Q: The target is an LRAT domain-containing protein from an Oscillospiraceae bacterium, possibly just one domain of it.

Target sequence: MEWVIKQPKKGDIIRTKVKFYHHYGIFVDEENIIQFGFRDNSGVDPETIEVLSTDIKTFCDGAPFETADLSVKEKLKRKSVKETVQSAQSALGQRGYNILHNNCEHFVNRCVFGEAQSSFLNNARDEIRAKLSKTKIDTK

Starting minibinder: NEESEEKPDEVIEKLFKEKMKYLIYKVENTKDKEEKLSYLFDLLVALLLFMKHKKAVKGENEFAEEFEKMLDKLMKKYLELAQ

Predicted structure:
């Protein structure tokens, strides 16, 4: 998928940059960005992170946002807009945030594709695998 | 947002620190070899990402050498356990 500056439509994935990461959400409308995130989690215990809805201003927190532009293959694989929004809305209040296995990117991909994935984490895992293959141990 | 609160990037850093602390505990206290290797692999991934985060936020090389040494040590632990 590509990331573009354009007005999102219902069921689109949007993201905004947070340092070297992105924060992801499902766009329902400008008042309802459903996300597994912490935009209102300032000063609170990270274990209280839950799926929540904010307006787009709160989601962005002063940064621009981007909208996912799906490839032809991704458009064929994705769930319907209705199913995507229903999945996101039914998840409101769910907890169990795991930055490695169940983060905001996993959430949006689960809503849109039915499979929790993170290209960011998969790339990090592949980098570790490559480093391990090059690492030598000088045991007896 | 609030007068004494963490910013979103500080929350992300805290999440990585908490995850690494948990994974260190699990590596030290898990007896099953396969589960121990799984926790140790997750720890390697978390450390790599934390290192990349610190480079992006602070200073590019101030912590790089220390993190690379720690990463190398843990990778050797992984390979020794996997034998």
């Amino acid at each position: 998928m590509e990331w573009v500056i354009k007005q999102p439509k219902k069921g689109d994935i949007i993201r905004t940059k947070v340092k070297f990461y992105h924060h992801y959400g499902i766009f329902v409308d400008e008042e309802n960005i459903i996300q597994f995130g912490f935009r209102d989690n300032s000063g609170v215990d990270p274990e209280t992170i839950e799926v929540l809805s904010t307006d787009i201003k709160t989601f962005c927190d002063g940064a621009p946002f981007e909208t996912a532009d799906l490839s032809v293959k991704e458009k064929l694989k994705r769930k319907s807009v209705k199913e995507t929004v229903q999945s996101a809305q039914s998840a409101l209040g769910q907890r169990g945030y795991n930055i490695l296995h169940n983060n905001c990117e996993h959430f949006v991909n689960r809503c849109v594709f039915g499979e929790a994935q993170s290209s960011f984490l998969n790339n990090a895992r592949d980098e570790i695998r490559a480093k391990l293959s090059k690492t030598k141990i000088d045991t007896k | 947002n609030e007068e004494s609160e963490e910013k979103p990037d500080e929350v992300i850093e805290k999440l990585f620190k908490e995850k690494m602390k948990y994974l260190i505990y699990k590596v030290e206290n898990t007896k099953d070899k396969e589960e121990k290797l799984s926790y140790l692999f997750d720890l390697l991934v978390a450390l790599l990402l934390f290192m990349k985060h610190k480079k992006a936020v602070k200073g590019e090389n101030e912590f790089a050498e220390e993190f690379e040494k720690m990463l190398d040590k843990l990778m050797k632990k992984y390979l020794e356990l996997a034998q």

How does this 83-residue design sit on the target?

A: Its first helix lies along target loops carrying Phe38, Pro46 and Ile99. The second rests against the target helix bearing Ala124, Ile128 and Leu132, also reaching Phe20 and His101. The third covers the target around Lys131 and Leu132. Every structure here, and every gain, loss or tie, is computed rather than measured.

Q: What does the binder mutation D42V do?

A: Asp42, in helix 2, touches target Leu100 and hydrogen-bonds to His101. The variant ranks worse than the start, which remains the baseline. Valine loses the hydrogen bond and only grazes Leu100, so it probably offers too little in exchange.

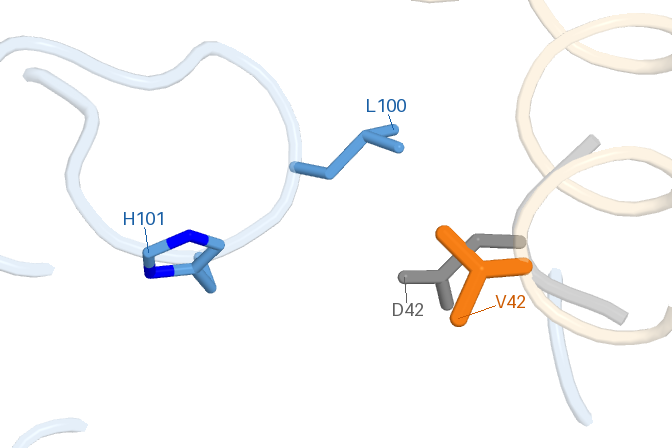
D42V beside target Leu100 and His101, with the old side chain gray, the new one orange and target residues blue. In every panel, a dashed line is a polar contact in that particular model; the text goes by what most predictions agree on, which may be fewer bonds.

Q: What about P8R with K19Q?

A: In helix 1, Pro8 touches target Val18, and the binder's Lys19 lies against target Ile99 and Leu100. The pair is predicted to stabilize the complex and becomes the baseline. Arg8 keeps the Val18 contact and adds a salt bridge to target Asp61, while Gln19 makes only light contact. The bridge may explain the gain, but neither mutation is tested alone.

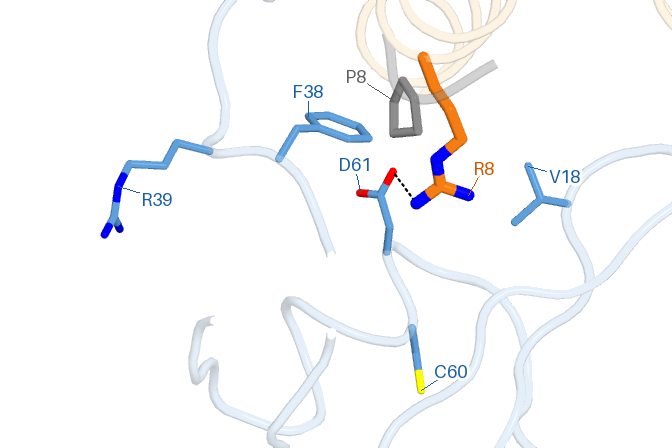
P8R with target Val18, Phe38 and Asp61.

Q: And R8G, D9N and V45A together?

A: Binder Arg8 and Asp9 form salt bridges with target Asp61 and Lys19, respectively, and Val45 in helix 2 sits among target Leu100, Arg125 and Ile128. This variant ranks far worse. Gly8 has no stable contact, Asn9 merely brushes target Lys19, and Ala45 scarcely reaches Ile128. Lost charge pairing and thinner nonpolar packing could both contribute.

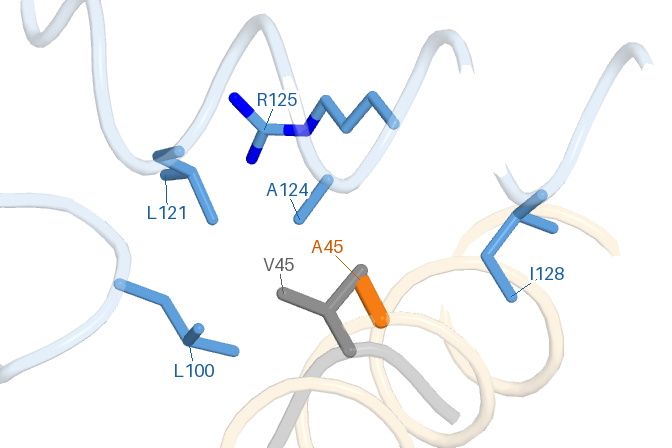
V45A with target Leu100, Arg125 and Ile128.

Q: How do L44M, L49K and L79E fare?

A: In helix 2, Leu44 meets target Ile128 and Leu132, and Leu49 meets target Phe120 and Ala124. Leu79, in helix 3, covers target Leu132, Thr135 and Lys136. The combination is expected to reduce affinity sharply. The binder cannot be placed reliably, so there are no new contacts to interpret, though putting charges against nonpolar surfaces is a plausible cause.

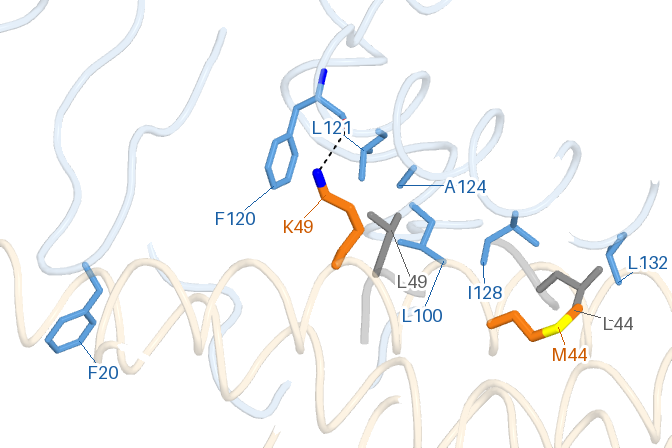
L49K and L44M with target Phe120, Ala124, Ile128 and Leu132.

Q: What happens with V11I?

A: Val11, in helix 1, touches target Phe38 and Val44. Isoleucine ranks better and is carried forward. It keeps both partners and also reaches target Pro46, suggesting that the extra carbon fills this nonpolar patch more fully.

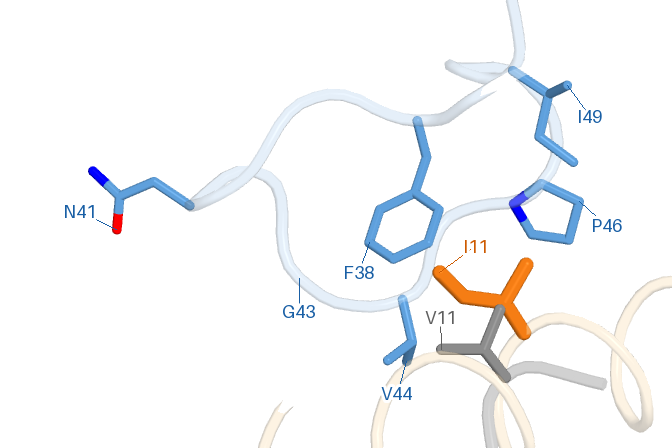
V11I with target Phe38, Val44 and Pro46.

Q: What comes of E5Y, D42W and K76L?

A: Binder Glu5 pairs with target Lys19, Asp42 engages target Leu100 and His101, and Lys76 in helix 3 skims target Thr135 and Thr139. The ranking is about the same, so the baseline stays. Tyr5 hydrogen-bonds to the backbone of target Asp61, which loses its bridge to binder Arg8, and Leu76 remains peripheral. Trp42 lies against target Leu100, His101 and Arg125. Its broad ring may make up for the lost hydrogen bond as valine could not, although the accompanying mutations blur that comparison.

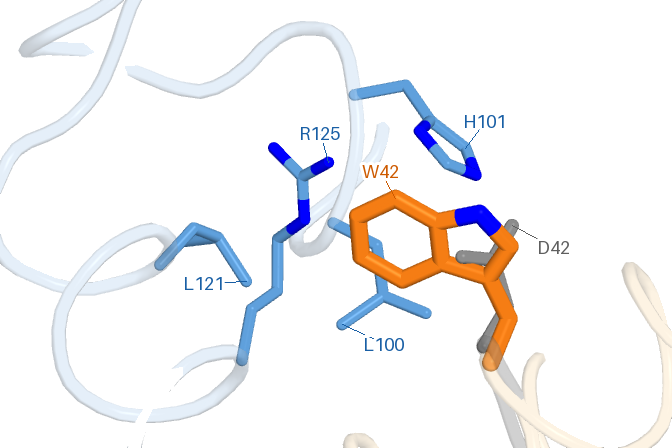
D42W with target Leu100, His101 and Arg125.

Q: And S4R?

A: Ser4, early in helix 1, hydrogen-bonds to target Asp61. The mutation is expected to enhance affinity and joins the baseline. Arg4 lies against target Phe38, hydrogen-bonds to its backbone and forms a salt bridge with Asp40, while binder Lys7 gains hydrogen bonds to target Ser42. Arginine's length and positive charge seem well matched to a loop offering both an aromatic ring and an acid.

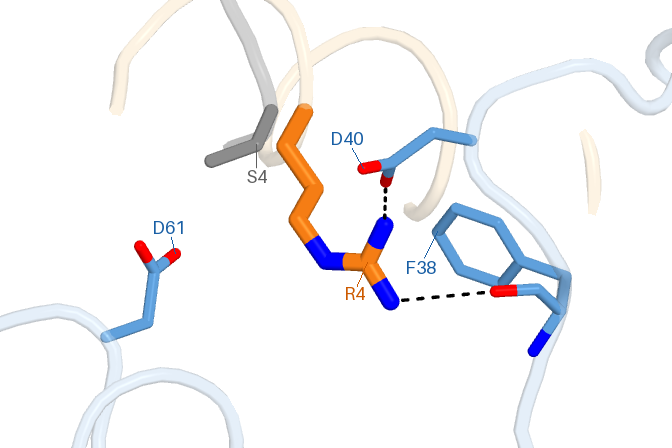
S4R with target Phe38, Asp40 and Asp61.

Q: What does M75L do?

A: Met75, in helix 3, rests on target Lys131 and Leu132. Predicted stability is essentially unchanged, and methionine stays. Leucine touches the same residues, so either nonpolar side chain appears to serve.

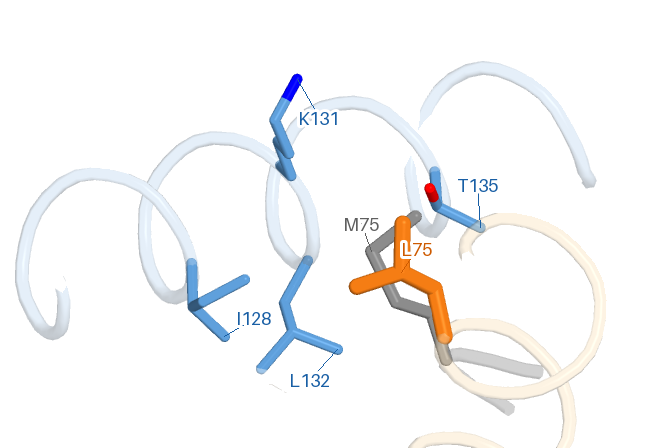
M75L with target Lys131 and Leu132.

Q: How about K14N?

A: Lys14, in helix 1, lies along target Val44 and Pro46. The variant ranks level with the baseline and is not kept. Asn14 still touches Pro46 and hydrogen-bonds to the backbone of Val44, perhaps an even trade for the lost packing.

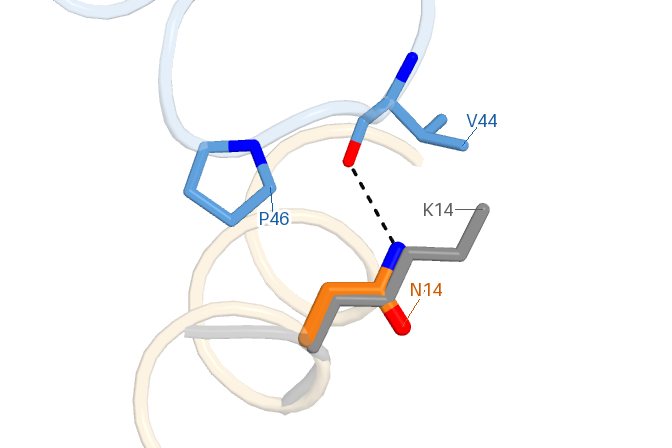
K14N with target Val44 and Pro46.

Q: What is predicted for N1R, F41Q and L48K?

A: The backbone of binder Asn1 hydrogen-bonds to target Asp61. In helix 2, Phe41 spans target Arg125, Ile128, Arg129 and Leu132, and Leu48 meets target Ala124, Glu127 and Ile128. The set is predicted to destabilize the complex greatly. Arg1 touches Asp61, but Gln41 only skims the target arginines. Lys48 gains a salt bridge to Glu127 while approaching the target's like-charged Lys131. The bridge probably cannot repay the lost hydrophobic cover, though the blame cannot be divided.

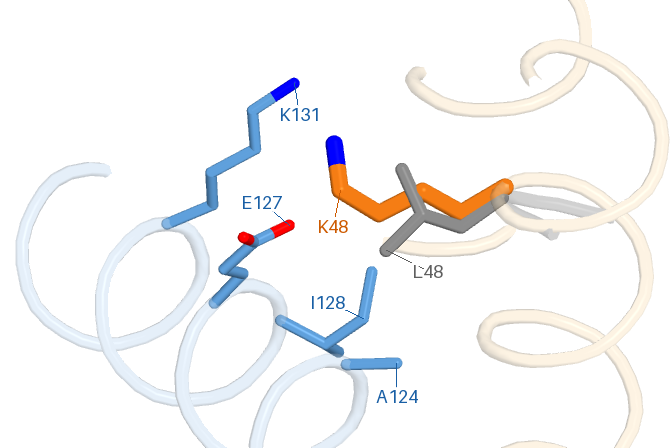
L48K with target Ala124, Glu127, Ile128 and Lys131.

Q: And K58Q?

A: Lys58, in helix 2, has no lasting contact with the target. Expected affinity hardly moves, and the baseline stands. Gln58 has no partner either, which likely explains the tie.

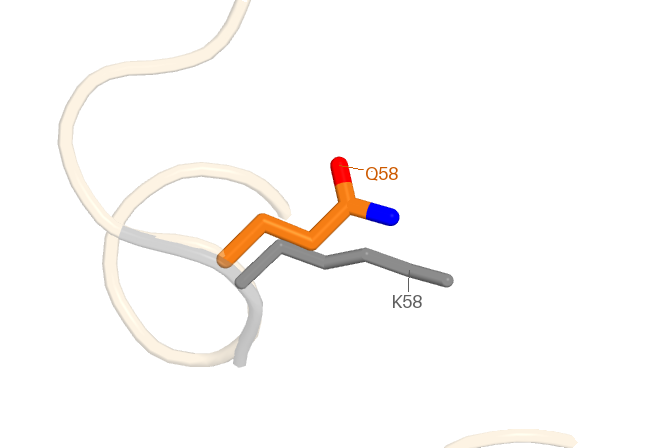
K58Q, with no target residue near enough to draw.

Q: What about N1G, E5K and Q19E?

A: Binder Asn1 bonds through its backbone to target Asp61, Glu5 pairs with target Lys19, and Gln19 hydrogen-bonds to target Asn98. This variant ranks better, and all three mutations enter the baseline. Gly1 and Glu19 preserve those hydrogen bonds, while Lys5 shifts to Asp61. A positive charge near that acid may help, but no salt bridge appears there, and the contacts do not clearly explain the gain.

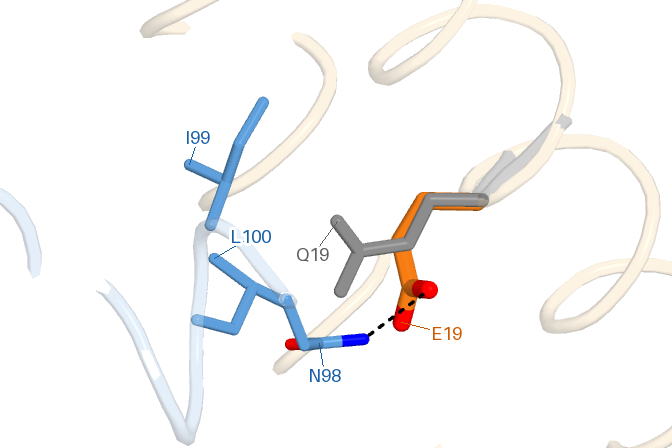
Q19E with target Asn98, Ile99 and Leu100.

Q: How do K5Y, I11V and L49V compare?

A: Binder Lys5 touches target Asp61, Ile11 sits against target Phe38, Val44 and Ile49, and Leu49 meets target Phe120 and Ala124. A large drop in affinity is expected. Tyr5 moves to target Val18 and Lys19, Val11 no longer reaches Ile49, and Val49 trades Ala124 for target Phe20 and Tyr21. Binder Arg4 and Lys7 also leave Phe38. Undoing V11I probably costs something, and the other mutations may add to it.

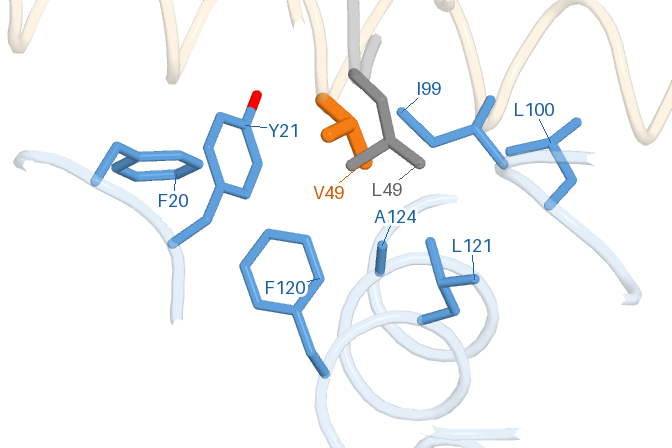
L49V with target Phe20, Tyr21, Phe120 and Ala124.

Q: What does E34K do?

A: Glu34, in helix 2, makes no stable target contact. The ranking holds steady, and the mutation is left out. Binder Arg8 regains its bridge to target Asp61, but Lys34 itself seems too remote to matter.

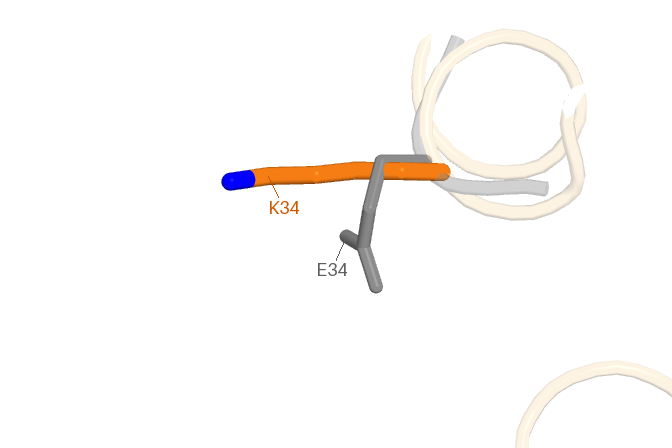
E34K, with no target residue within drawing range.

Q: And E10M?

A: Glu10, in helix 1, touches target Val44. The complex is predicted to be about as stable as before, so glutamate stays. Met10 has the same partner, suggesting that a more hydrophobic side chain finds little extra to cover.

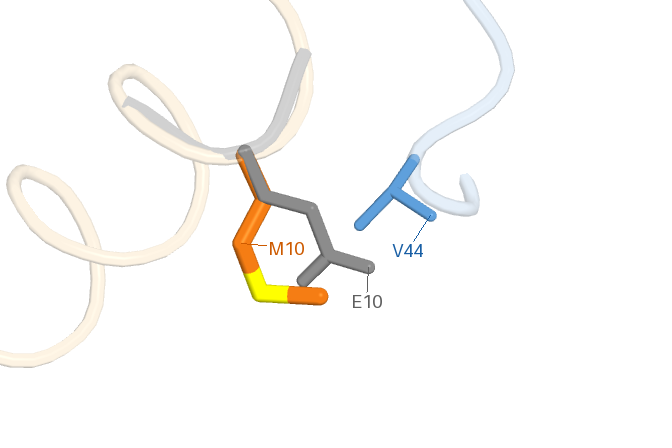
E10M with target Val44.

Q: What happens with H53T and L79N?

A: His53, in helix 2, leans on target Phe20, and Leu79 covers target Leu132 and Thr135. The pair ranks worse. Thr53 still touches Phe20, while Asn79 hydrogen-bonds to the backbone of Leu132 and meets target Lys136. Binder Ala56 and Val57 lose target Lys19, and binder Leu71 loses target Lys131. Looser packing in either region could be responsible.

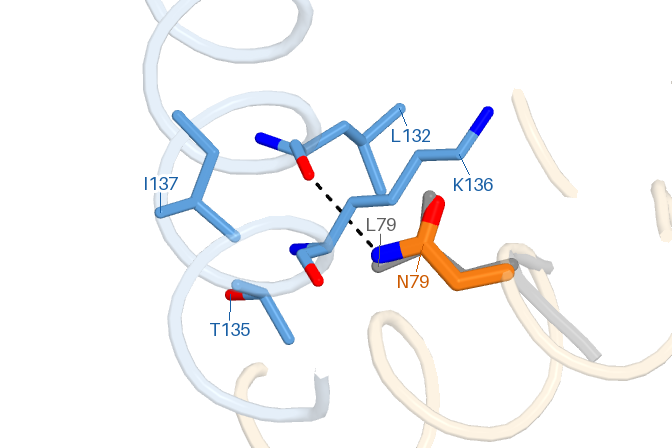
L79N with target Leu132, Thr135 and Lys136.

Q: How about I12T, K52R and M75L?

A: Ile12, in helix 1, grazes target Tyr21 and Ile99. Lys52, in helix 2, touches target Phe20 and pairs with Glu127, while binder Met75 rests on target Lys131 and Leu132. The variant ranks about the same and is not adopted. Each replacement keeps its partners, probably because position 12 is only lightly engaged and the other swaps conserve charge or nonpolar character.

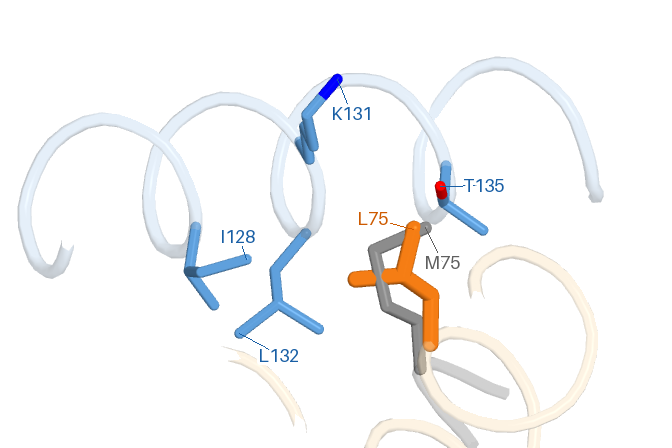
M75L with target Ile128, Lys131, Leu132 and Thr135.

Q: What do K14T, L49N and M75I do?

A: Binder Lys14 lies along target Val44 and Pro46, Leu49 against target Phe120 and Ala124, and Met75 against target Lys131 and Leu132. Together the mutations are predicted to destabilize the complex severely. Thr14 loses Val44 and Asn49 loses Ala124, while Ile75 adds target Thr135. A polar group at the nonpolar site of Leu49 is a likely cause. Every variant replacing that leucine ranks far worse, although none changes it alone.

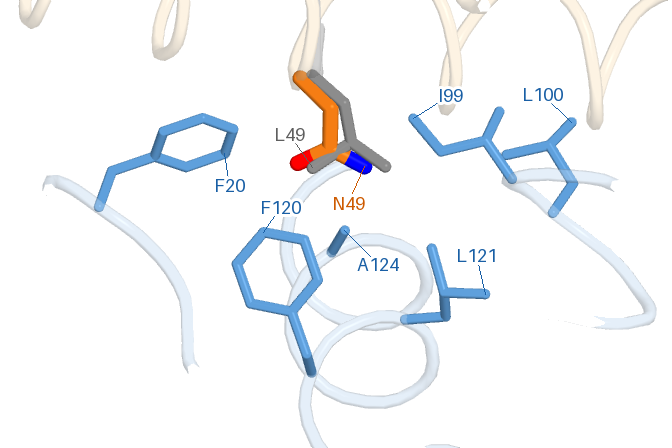
L49N with target Phe120, Leu121 and Ala124.

Q: Which design is best overall?

A: It is the baseline carrying N1G, S4R, E5K, P8R, V11I and K19E, the last by way of glutamine. It ranks far better than the start, and its interface is predicted with confidence.

Its sequence is: GEERKEKRDEIIEKLFKEEMKYLIYKVENTKDKEEKLSYLFDLLVALLLFMKHKKAVKGENEFAEEFEKMLDKLMKKYLELAQ

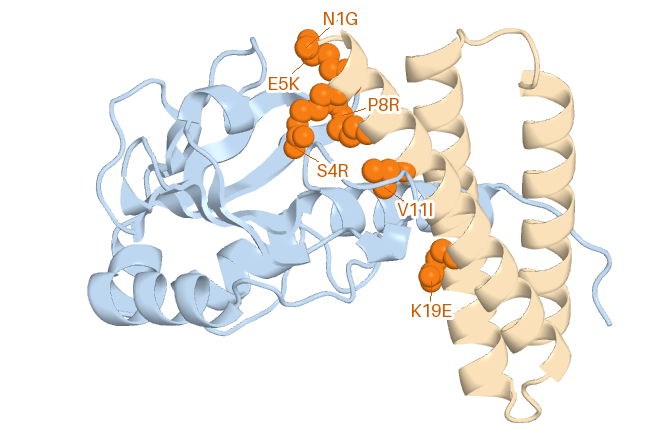
The whole final complex, with the target pale blue, the binder pale orange and side chains that differ from the start as orange spheres.

Q: So what does this target want from a binder?

A: On helix 1, the predictions favor Arg4 against target Phe38 and Asp40, and Ile11 in the nonpolar patch around target Phe38 and Val44. Each is supported by a lone mutation. Positive side chains at binder positions 5 and 8 also appear in better variants, though only alongside other changes. Binder Leu15 sits against target Pro46, Ile49, Tyr97 and Ile99, but is never varied.

On helices 2 and 3, they favor keeping the hydrophobic face of Phe41, Val45, Leu48, Leu49 and Leu79 against the target helix running from Phe120 to Leu132, judging from combined mutations. Binder position 42 seems to need a side chain that engages target Leu100 and His101, as aspartate does and valine does not. Binder positions 10, 12, 14, 34, 52, 58 and 75 tolerate the replacements tried. Above all, the predictions argue against shrinking that hydrophobic face or making it polar or charged, even in return for a new salt bridge or hydrogen bond.